Student: The target is a cupin type-2 domain-containing protein from Dietzia: MTFREITIEPGAGTGEHCHYGQLIAVVEQGELTHYADIHPGGVHVYSAGESIIEGAGYPHEGRNEGDEDVVLMVTYVIPEGKPLAETDLANCDH

The starting binder is this nanobody: QVQLQESGGGLVQAGGSLRLSCAASGTILSINYVGWYRQAPGKERELVAGISPSGSTKYADSVKGRFTISRDNAKNTVYLQMNSLKPEDTAVYYCAVSDIFPGERVKIEMYWGQGTQVTVSS

Backbone model:
């Protein structure tokens, strides 16, 4: 398991990517706008205190469309020998 | 703990070549985003070249066609081949590692080497 703190400034985002395993994120500050086809309407907004569970394979993107920093506390459960995030979308589910 | 050791810098005449090396311990470079950065006196540190876990590369416009980033997984080492060097390439060159590819304005922990000096004389 790997733990990371991620800060996304207003107007920034992660870019589209996928994972080789699961992660659990908690929004510690701000609101994260999460784009993924698994959401009804393709988007869900997570507020401070909410949890995000991401499964393997599907492309998604997190953006800060608000006016304060978004701070995420993330636990990655990723297979040994795989990167924490895959940015080559050809390696993601379609 | 992650440790990065740069080597291969030095003094070279304009038009010459150098190969920088970044050897790592405490992490596996083939599953990380690795970048070479440089900082000239009085200037901000800038990305020169990057390589992703899948092997995708990117380059600053100022070095495109002259510099090549590569990775030797068996040695856990990333290289920067610098050809056709110019006086404006004079800087301290740093290796840096991130285990998540940062998007626009995403702040994550990065690990840095100590830097190696490259000086290109005219």
């Amino acid at each position: 398991m790997t733990f990371r703190e991620i800060t996304i400034e207003p107007g920034a985002g992660t870019g589209e990517h996928c994972h080789y395993g699961q992660l659990i994120a908690v929004v510690e500050q701000g609101e994260l706008t999460h784009y993924a086809d698994i959401h009804p309407g393709g988007v869900h907004v997570y507020s401070a205190g909410e949890s995000i569970i991401e499964g393997a394979g599907y492309p998604h993107e997190g953006r800060n469309e608000g006016d304060e920093d978004v701070v995420l506390m993330v636990t990655y459960v990723i297979p040994e020998g795989k990167p924490l995030a895959e940015t080559d979308l050809a390696n993601c589910d379609h | 703990q992650v440790q990065l050791q740069e080597s291969g810098g030095g003094l070279v005449q304009a038009g010459g070549s150098l190969r920088l090396s970044c050897a790592a311990s405490g992490t596996i470079l083939s599953i990380n985003y690795v970048g070479w950065y440089r900082q000239a006196p009085g200037k901000e540190r800038e990305l020169v070249a990057g390589i992703s876990p899948s092997g995708s590369t990117k380059y600053a416009d100022s070095v495109k066609g002259r510099f090549t980033i590569s990775r030797d997984n068996a040695k856990n080492t990333v290289y920067l081949q610098m050809n056709s060097l110019k006086p404006e390439d004079t800087a301290v060159y740093y290796c840096a590692v991130s285990d998540i590819f940062p998007g626009e304005r995403v702040k994550i922990e990065m690990y840095w080497g100590q830097g190696t000096q490259v000086t290109v004389s005219s």

How does it sit?

Tutor: All structures and rankings here come from prediction, not measurement. Numbering is sequential along each chain, with no antibody scheme. In the binder's CDR3, Arg105 through Ile108 run alongside target Ile6 through Glu9, joined by backbone hydrogen bonds. Binder Asp99 forms a salt bridge with target Arg4, and binder Ile100 rests against target Arg4, Tyr76 and Leu84. CDR1 and CDR2 meet the target loop from Gly81 to Asp88.

Student: Binder Tyr33, in CDR1, hydrogen-bonds to the target's Ala85 backbone and to Thr87, which it also leans on. What does Y33P do?

Tutor: The candidate ranks far lower, with no reliable pose. Proline probably cannot fill the aromatic ring's space and may distort the backbone.

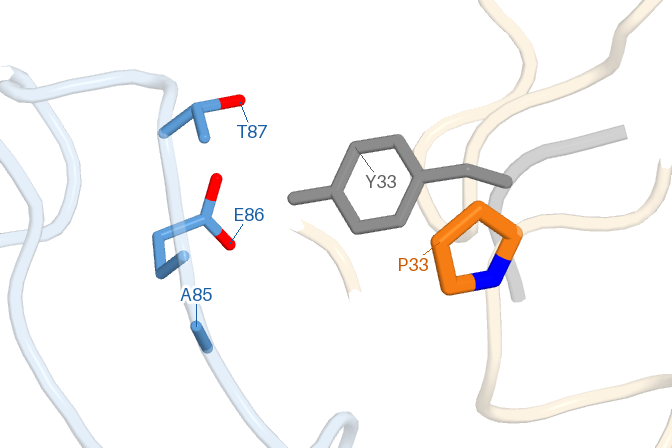
Y33P is shown by target Ala85, Glu86 and Thr87, with the old side chain gray, the new one orange and target residues blue. These views use one predicted model apiece and draw its polar contacts as dashes; the text counts only contacts that most of the models share.

Student: And D99G, removing the side chain that meets target Arg4 and Leu84?

Tutor: A predicted loss. The binder's placement becomes uncertain, plausibly because glycine offers that arginine no countercharge.

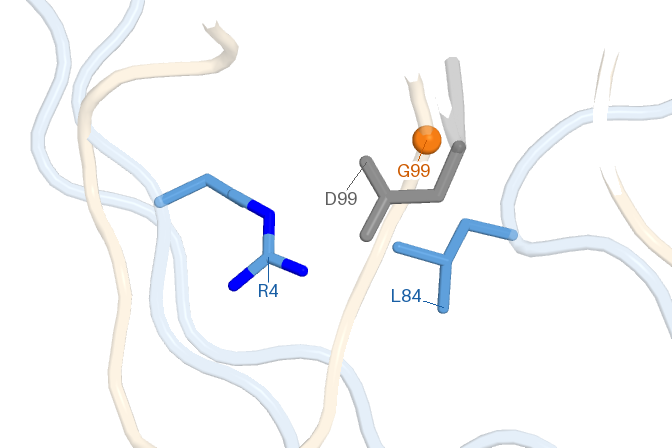
D99G is laid onto the earlier pose by target Arg4 and Leu84.

Student: Binder Gly103, in CDR3, only grazes target Gly13. What about G103R?

Tutor: It ranks far higher and becomes the incumbent, the design that later mutations build on and are compared with. The arginine hydrogen-bonds to the target backbone at Gly13 and Thr14 and lies against Thr14 and Gly15. This glycine-rich loop likely leaves its carbonyls accessible to a long donor. Binder Glu109 also gains a salt bridge to target Arg4.

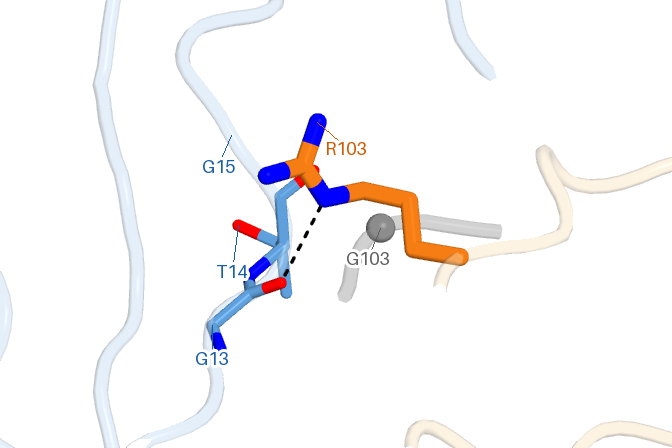
G103R is shown with target Gly13, Thr14 and Gly15.

Student: How does Y33N fare, replacing the tyrosine bonded to target Ala85 and Thr87?

Tutor: It ranks far below the incumbent, and no dependable pose emerges. Asparagine can hydrogen-bond, but is probably too small to stand in for the ring.

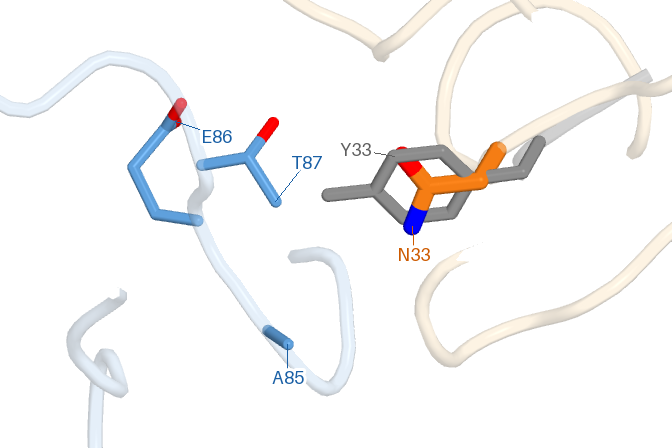
Y33N is shown with target Ala85, Glu86 and Thr87.

Student: Binder Lys107 rests on target Thr7, pairs with its backbone and forms a salt bridge with target Glu9. What follows from K107D?

Tutor: A large predicted loss, leaving the docking unresolved. Aspartate may repel that glutamate, and it generally suits strand pairing poorly.

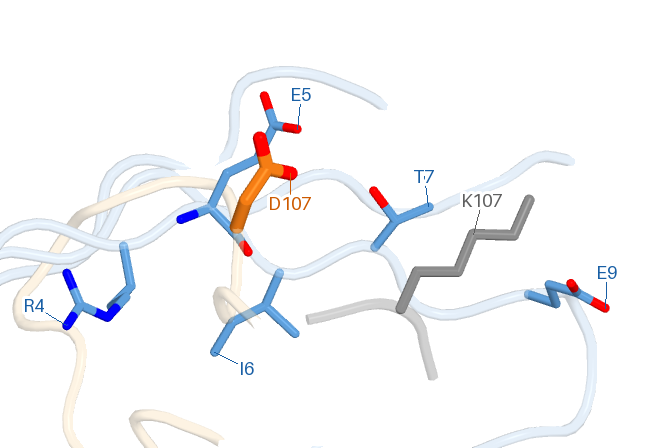
K107D is laid onto the earlier pose by target Arg4 through Thr7 and Glu9.

Student: In the incumbent's CDR1, Ile31 touches target Gly81. What about I31M?

Tutor: It ranks lower. Methionine reaches target Lys82 as well, but binder Ser54 leaves target Asp88, and binder Arg103 loses its bond to target Gly13. Replacing the compact, branched side chain may shift how the binder sits.

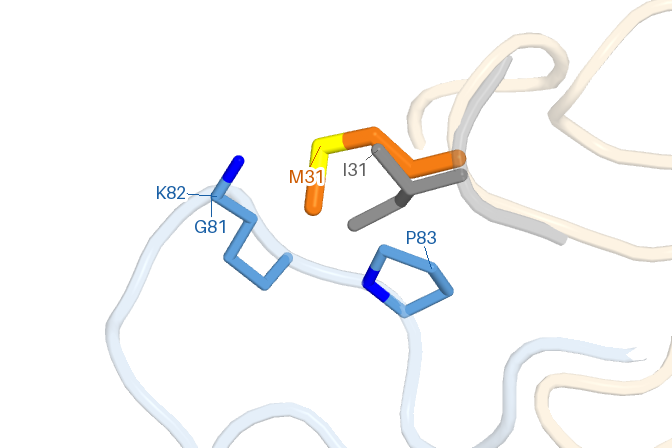
I31M is shown with target Gly81, Lys82 and Pro83.

Student: Y33F removes the hydroxyl from the tyrosine bonded to target Ala85 and Thr87. What happens?

Tutor: The ranking is essentially unchanged, and the incumbent stays. Phenylalanine makes no consistent target contact. Binder Ser54 also loses target Asp88, and binder Phe101 loses target Thr14 and His17. The contacts don't explain the tie, but it suggests that the ring matters more than the hydrogen bonds, perhaps by supporting the binder's loops.

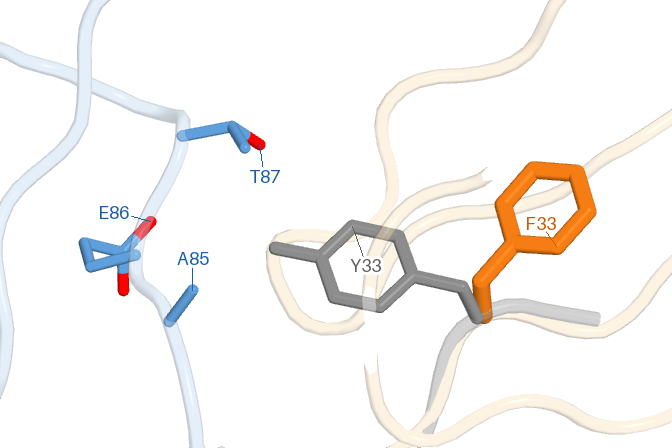
Y33F is shown with target Ala85, Glu86 and Thr87.

Student: Binder Ser54, in CDR2, sits against target Asp88. How does S54R rank?

Tutor: Far lower. Arginine adds a salt bridge to that aspartate, but binder Tyr33, Pro53 and Ile100 lose their packing against target Thr87, Pro83 and Tyr76, respectively. Accommodating its bulk apparently costs more than the charge pair returns.

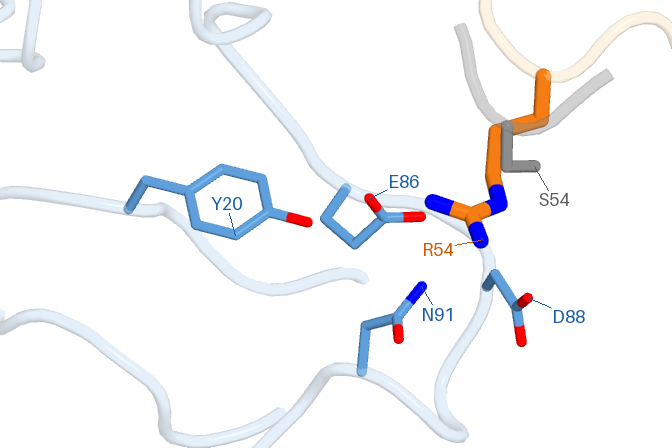
S54R is shown with target Tyr20, Glu86, Asp88 and Asn91.

Student: And S54H, at that same contact with target Asp88?

Tutor: This is a predicted loss. Histidine hydrogen-bonds to target Glu86 and Asn91 and touches Glu86 and Asp88, while binder Tyr33 stops packing against target Thr87. Again, a larger residue seems to disturb the neighboring fit.

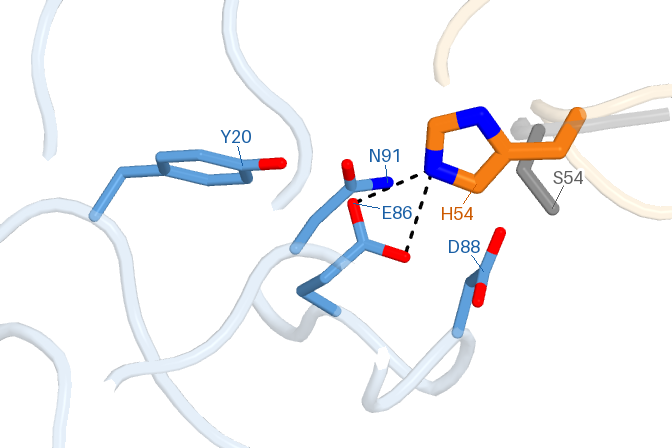
S54H is shown with target Tyr20, Glu86, Asp88 and Asn91.

Student: What does I31K do where isoleucine meets target Gly81?

Tutor: The candidate ranks far lower. Lysine keeps that contact, but binder Tyr33 loses its hydrogen bond to target Thr87. Given Y33F, that hardly explains the drop; a positive charge near target Lys82 may contribute.

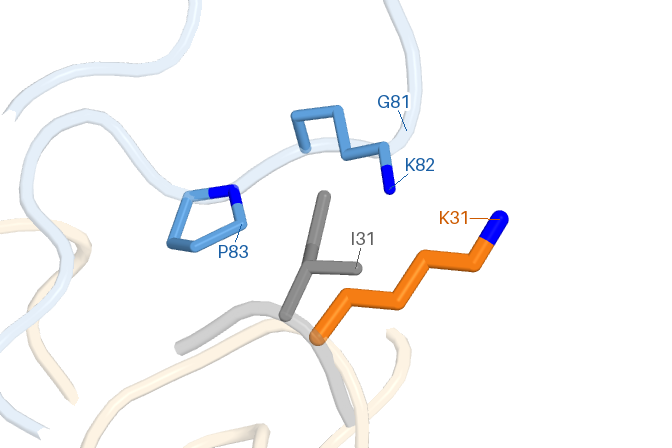
I31K is shown with target Gly81, Lys82 and Pro83.

Student: And I31A, shortening the side chain against target Gly81?

Tutor: It ranks lower. Alanine only brushes target Gly81 and Pro83, probably being too short to seat against the loop. Binder Ser54 loses target Asp88, and binder Lys107 loses its salt bridge.

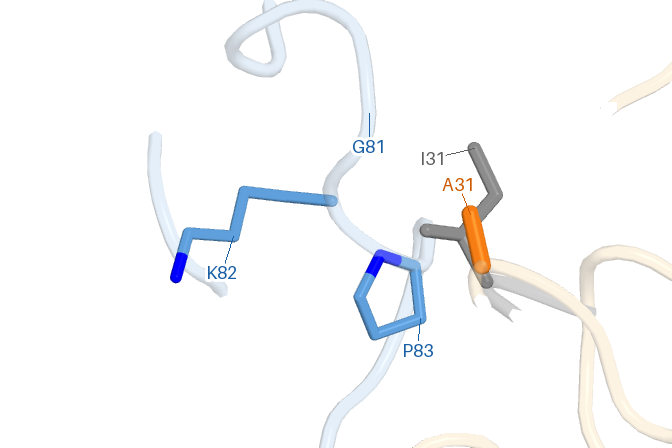
I31A is shown with target Gly81, Lys82 and Pro83.

Student: Binder Asp99 pairs with target Arg4 and touches Leu84. What comes of D99I?

Tutor: A large predicted loss, without a trustworthy pose. Isoleucine might suit the leucine, but like glycine it cannot pair with the arginine, which appears to matter more.

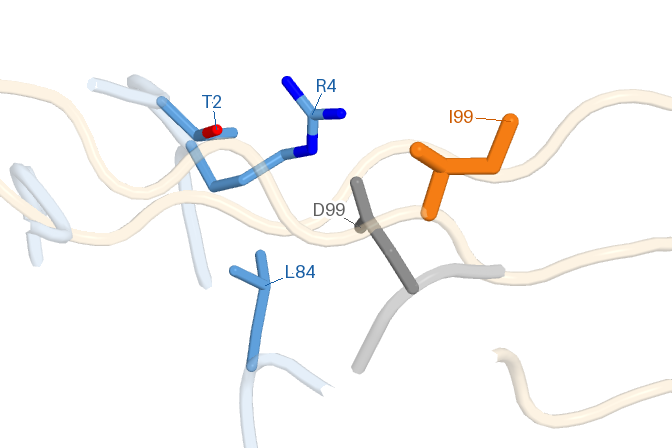
D99I is laid onto the earlier pose by target Thr2, Arg4 and Leu84.

Student: Binder Arg105 bonds to the target backbone at Glu9 and Pro10 and lies against Glu9 and Ala12. What about R105E?

Tutor: It falls far lower in the ranking, and the binder cannot be placed with confidence. Glutamate's side chain cannot donate hydrogen bonds as arginine's does, and likely repels target Glu9.

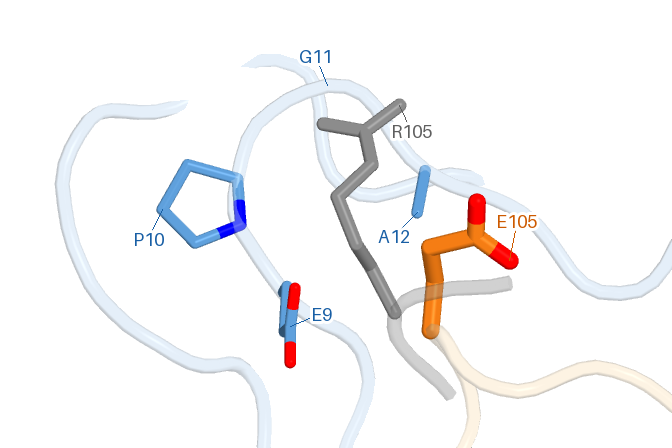
R105E is shown with target Glu9, Pro10, Gly11 and Ala12.

Student: Binder Ile108 nestles against target Ile6. How does I108L compare?

Tutor: It ranks below the incumbent. Leucine holds no lasting contact with the target. Since the two are isomers, the fit probably depends on where the side chain branches.

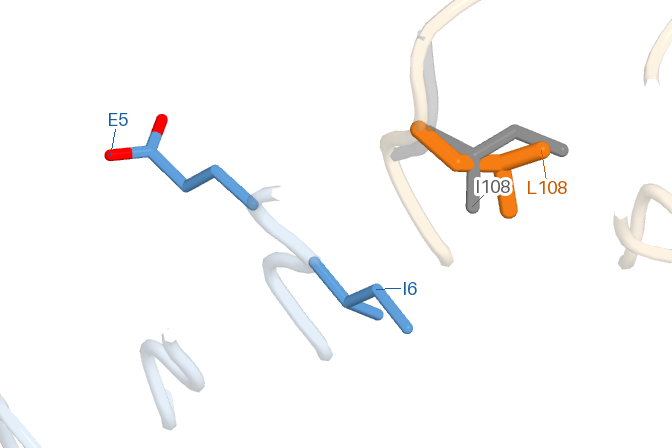
I108L is shown with target Glu5 and Ile6.

Student: Binder Glu109 lies against target Arg4 in a salt bridge. What does E109S bring?

Tutor: A predicted loss. Serine scarcely reaches the arginine, and binder Ser54 slips off target Asp88. That arginine seems to favor having a second acidic partner.

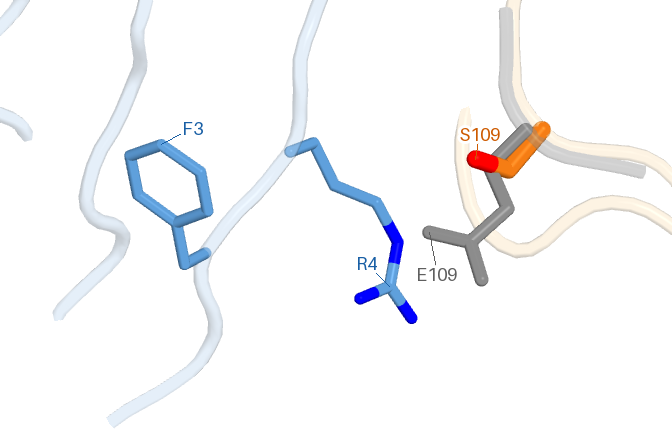
E109S is shown with target Phe3 and Arg4.

Student: Binder Phe101, in CDR3, touches target Thr14, His17, Ala85 and Thr87. What about F101P?

Tutor: It gives a large predicted gain, and this candidate becomes the incumbent. Proline keeps only target Ala85 and Thr87, and binder Lys107 loses its salt bridge. However, binder Ile31 adds contacts with target Lys82 and Pro83, and binder Tyr33 adds a bond to the target's Thr87 backbone. The smaller, stiffer residue may steady CDR3 and let CDR1 settle closer.

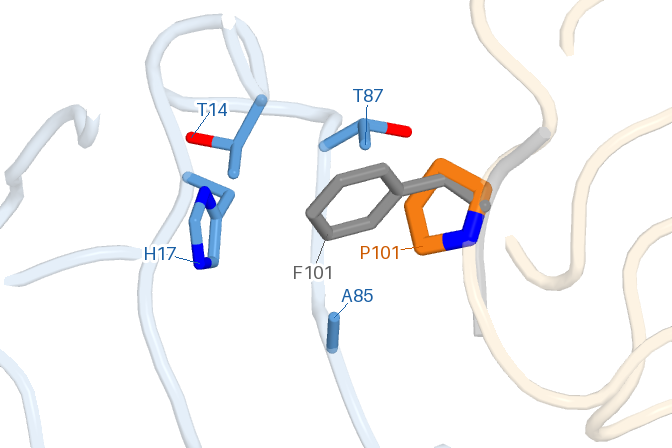
F101P is shown with target Thr14, His17, Ala85 and Thr87.

Student: Binder Tyr33 now bonds to the backbones of target Ala85 and Thr87 and to that threonine's side chain. Where does Y33T rank?

Tutor: Far lower. The new residue makes no stable target contact. Binder Tyr111 gains a hydrogen bond to target Arg4, but binder Pro53, Ser54 and Ile100 lose target Pro83, Asp88 and Tyr76, respectively. This again suggests that the aromatic ring supports the wider interface.

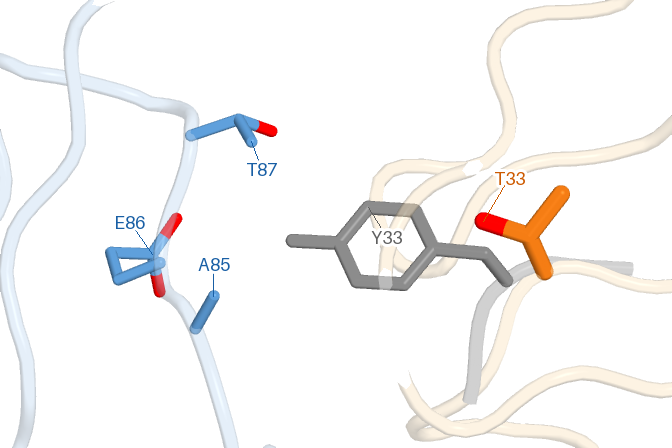
Y33T is shown with target Ala85, Glu86 and Thr87.

Student: Binder Ile31 now spans target Gly81, Lys82 and Pro83. What does I31W do?

Tutor: The result is a predicted loss. Tryptophan touches only the glycine, and binder Ser54 loses target Asp88. The broad ring probably follows this loop less well than isoleucine.

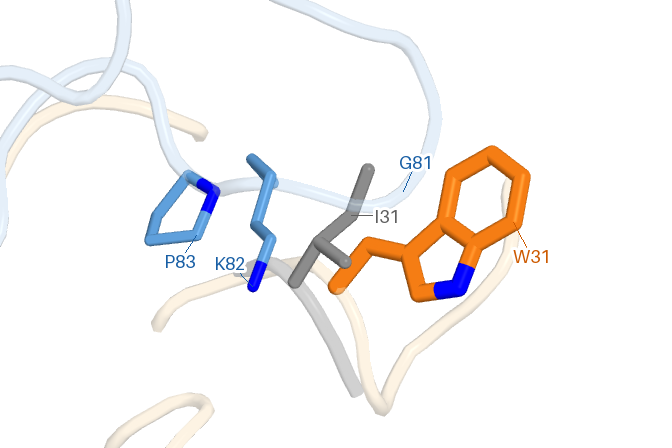
I31W is shown with target Gly81, Lys82 and Pro83.

Student: Which design is best overall?

Tutor: The one carrying G103R and F101P, which ranks far higher than the start and has a confidently predicted interface: QVQLQESGGGLVQAGGSLRLSCAASGTILSINYVGWYRQAPGKERELVAGISPSGSTKYADSVKGRFTISRDNAKNTVYLQMNSLKPEDTAVYYCAVSDIPPRERVKIEMYWGQGTQVTVSS

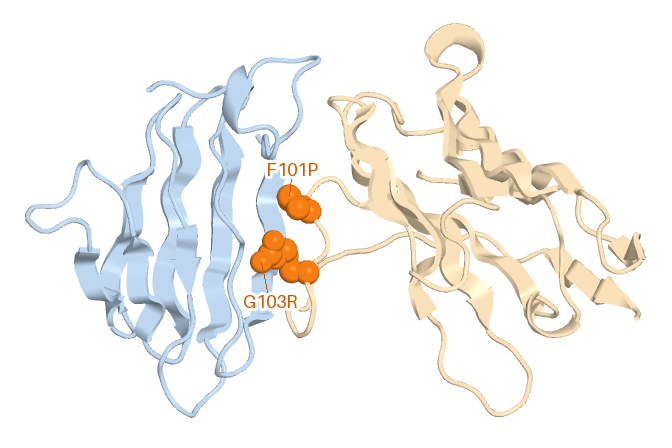
The final complex is shown with the target pale blue, the binder pale orange and the side chains changed by G103R and F101P as orange spheres.

Student: So what does this target want from a binder?

Tutor: The predictions favor a CDR3 that pairs with the target backbone at Thr7 and Glu9, with binder Ile108 against target Ile6. They favor acidic binder residues at 99 and 109 for target Arg4, and basic ones at 105 and 107 near target Glu9. Binder Arg103 supplies a long donor for the glycine-rich loop, and proline is preferred to phenylalanine at 101. Binder Pro53, Ile100 and Val106 add nonpolar packing, though no mutation tests them.

Against the target loop from Gly81 to Asp88, the predictions favor a binder with isoleucine at 31, an aromatic ring at 33 and a small serine at 54. They argue against acids at 105 or 107, removing either acid by target Arg4, reshaping the isoleucines at 31 or 108, and adding bulk at 54, where new contacts come with lost packing elsewhere.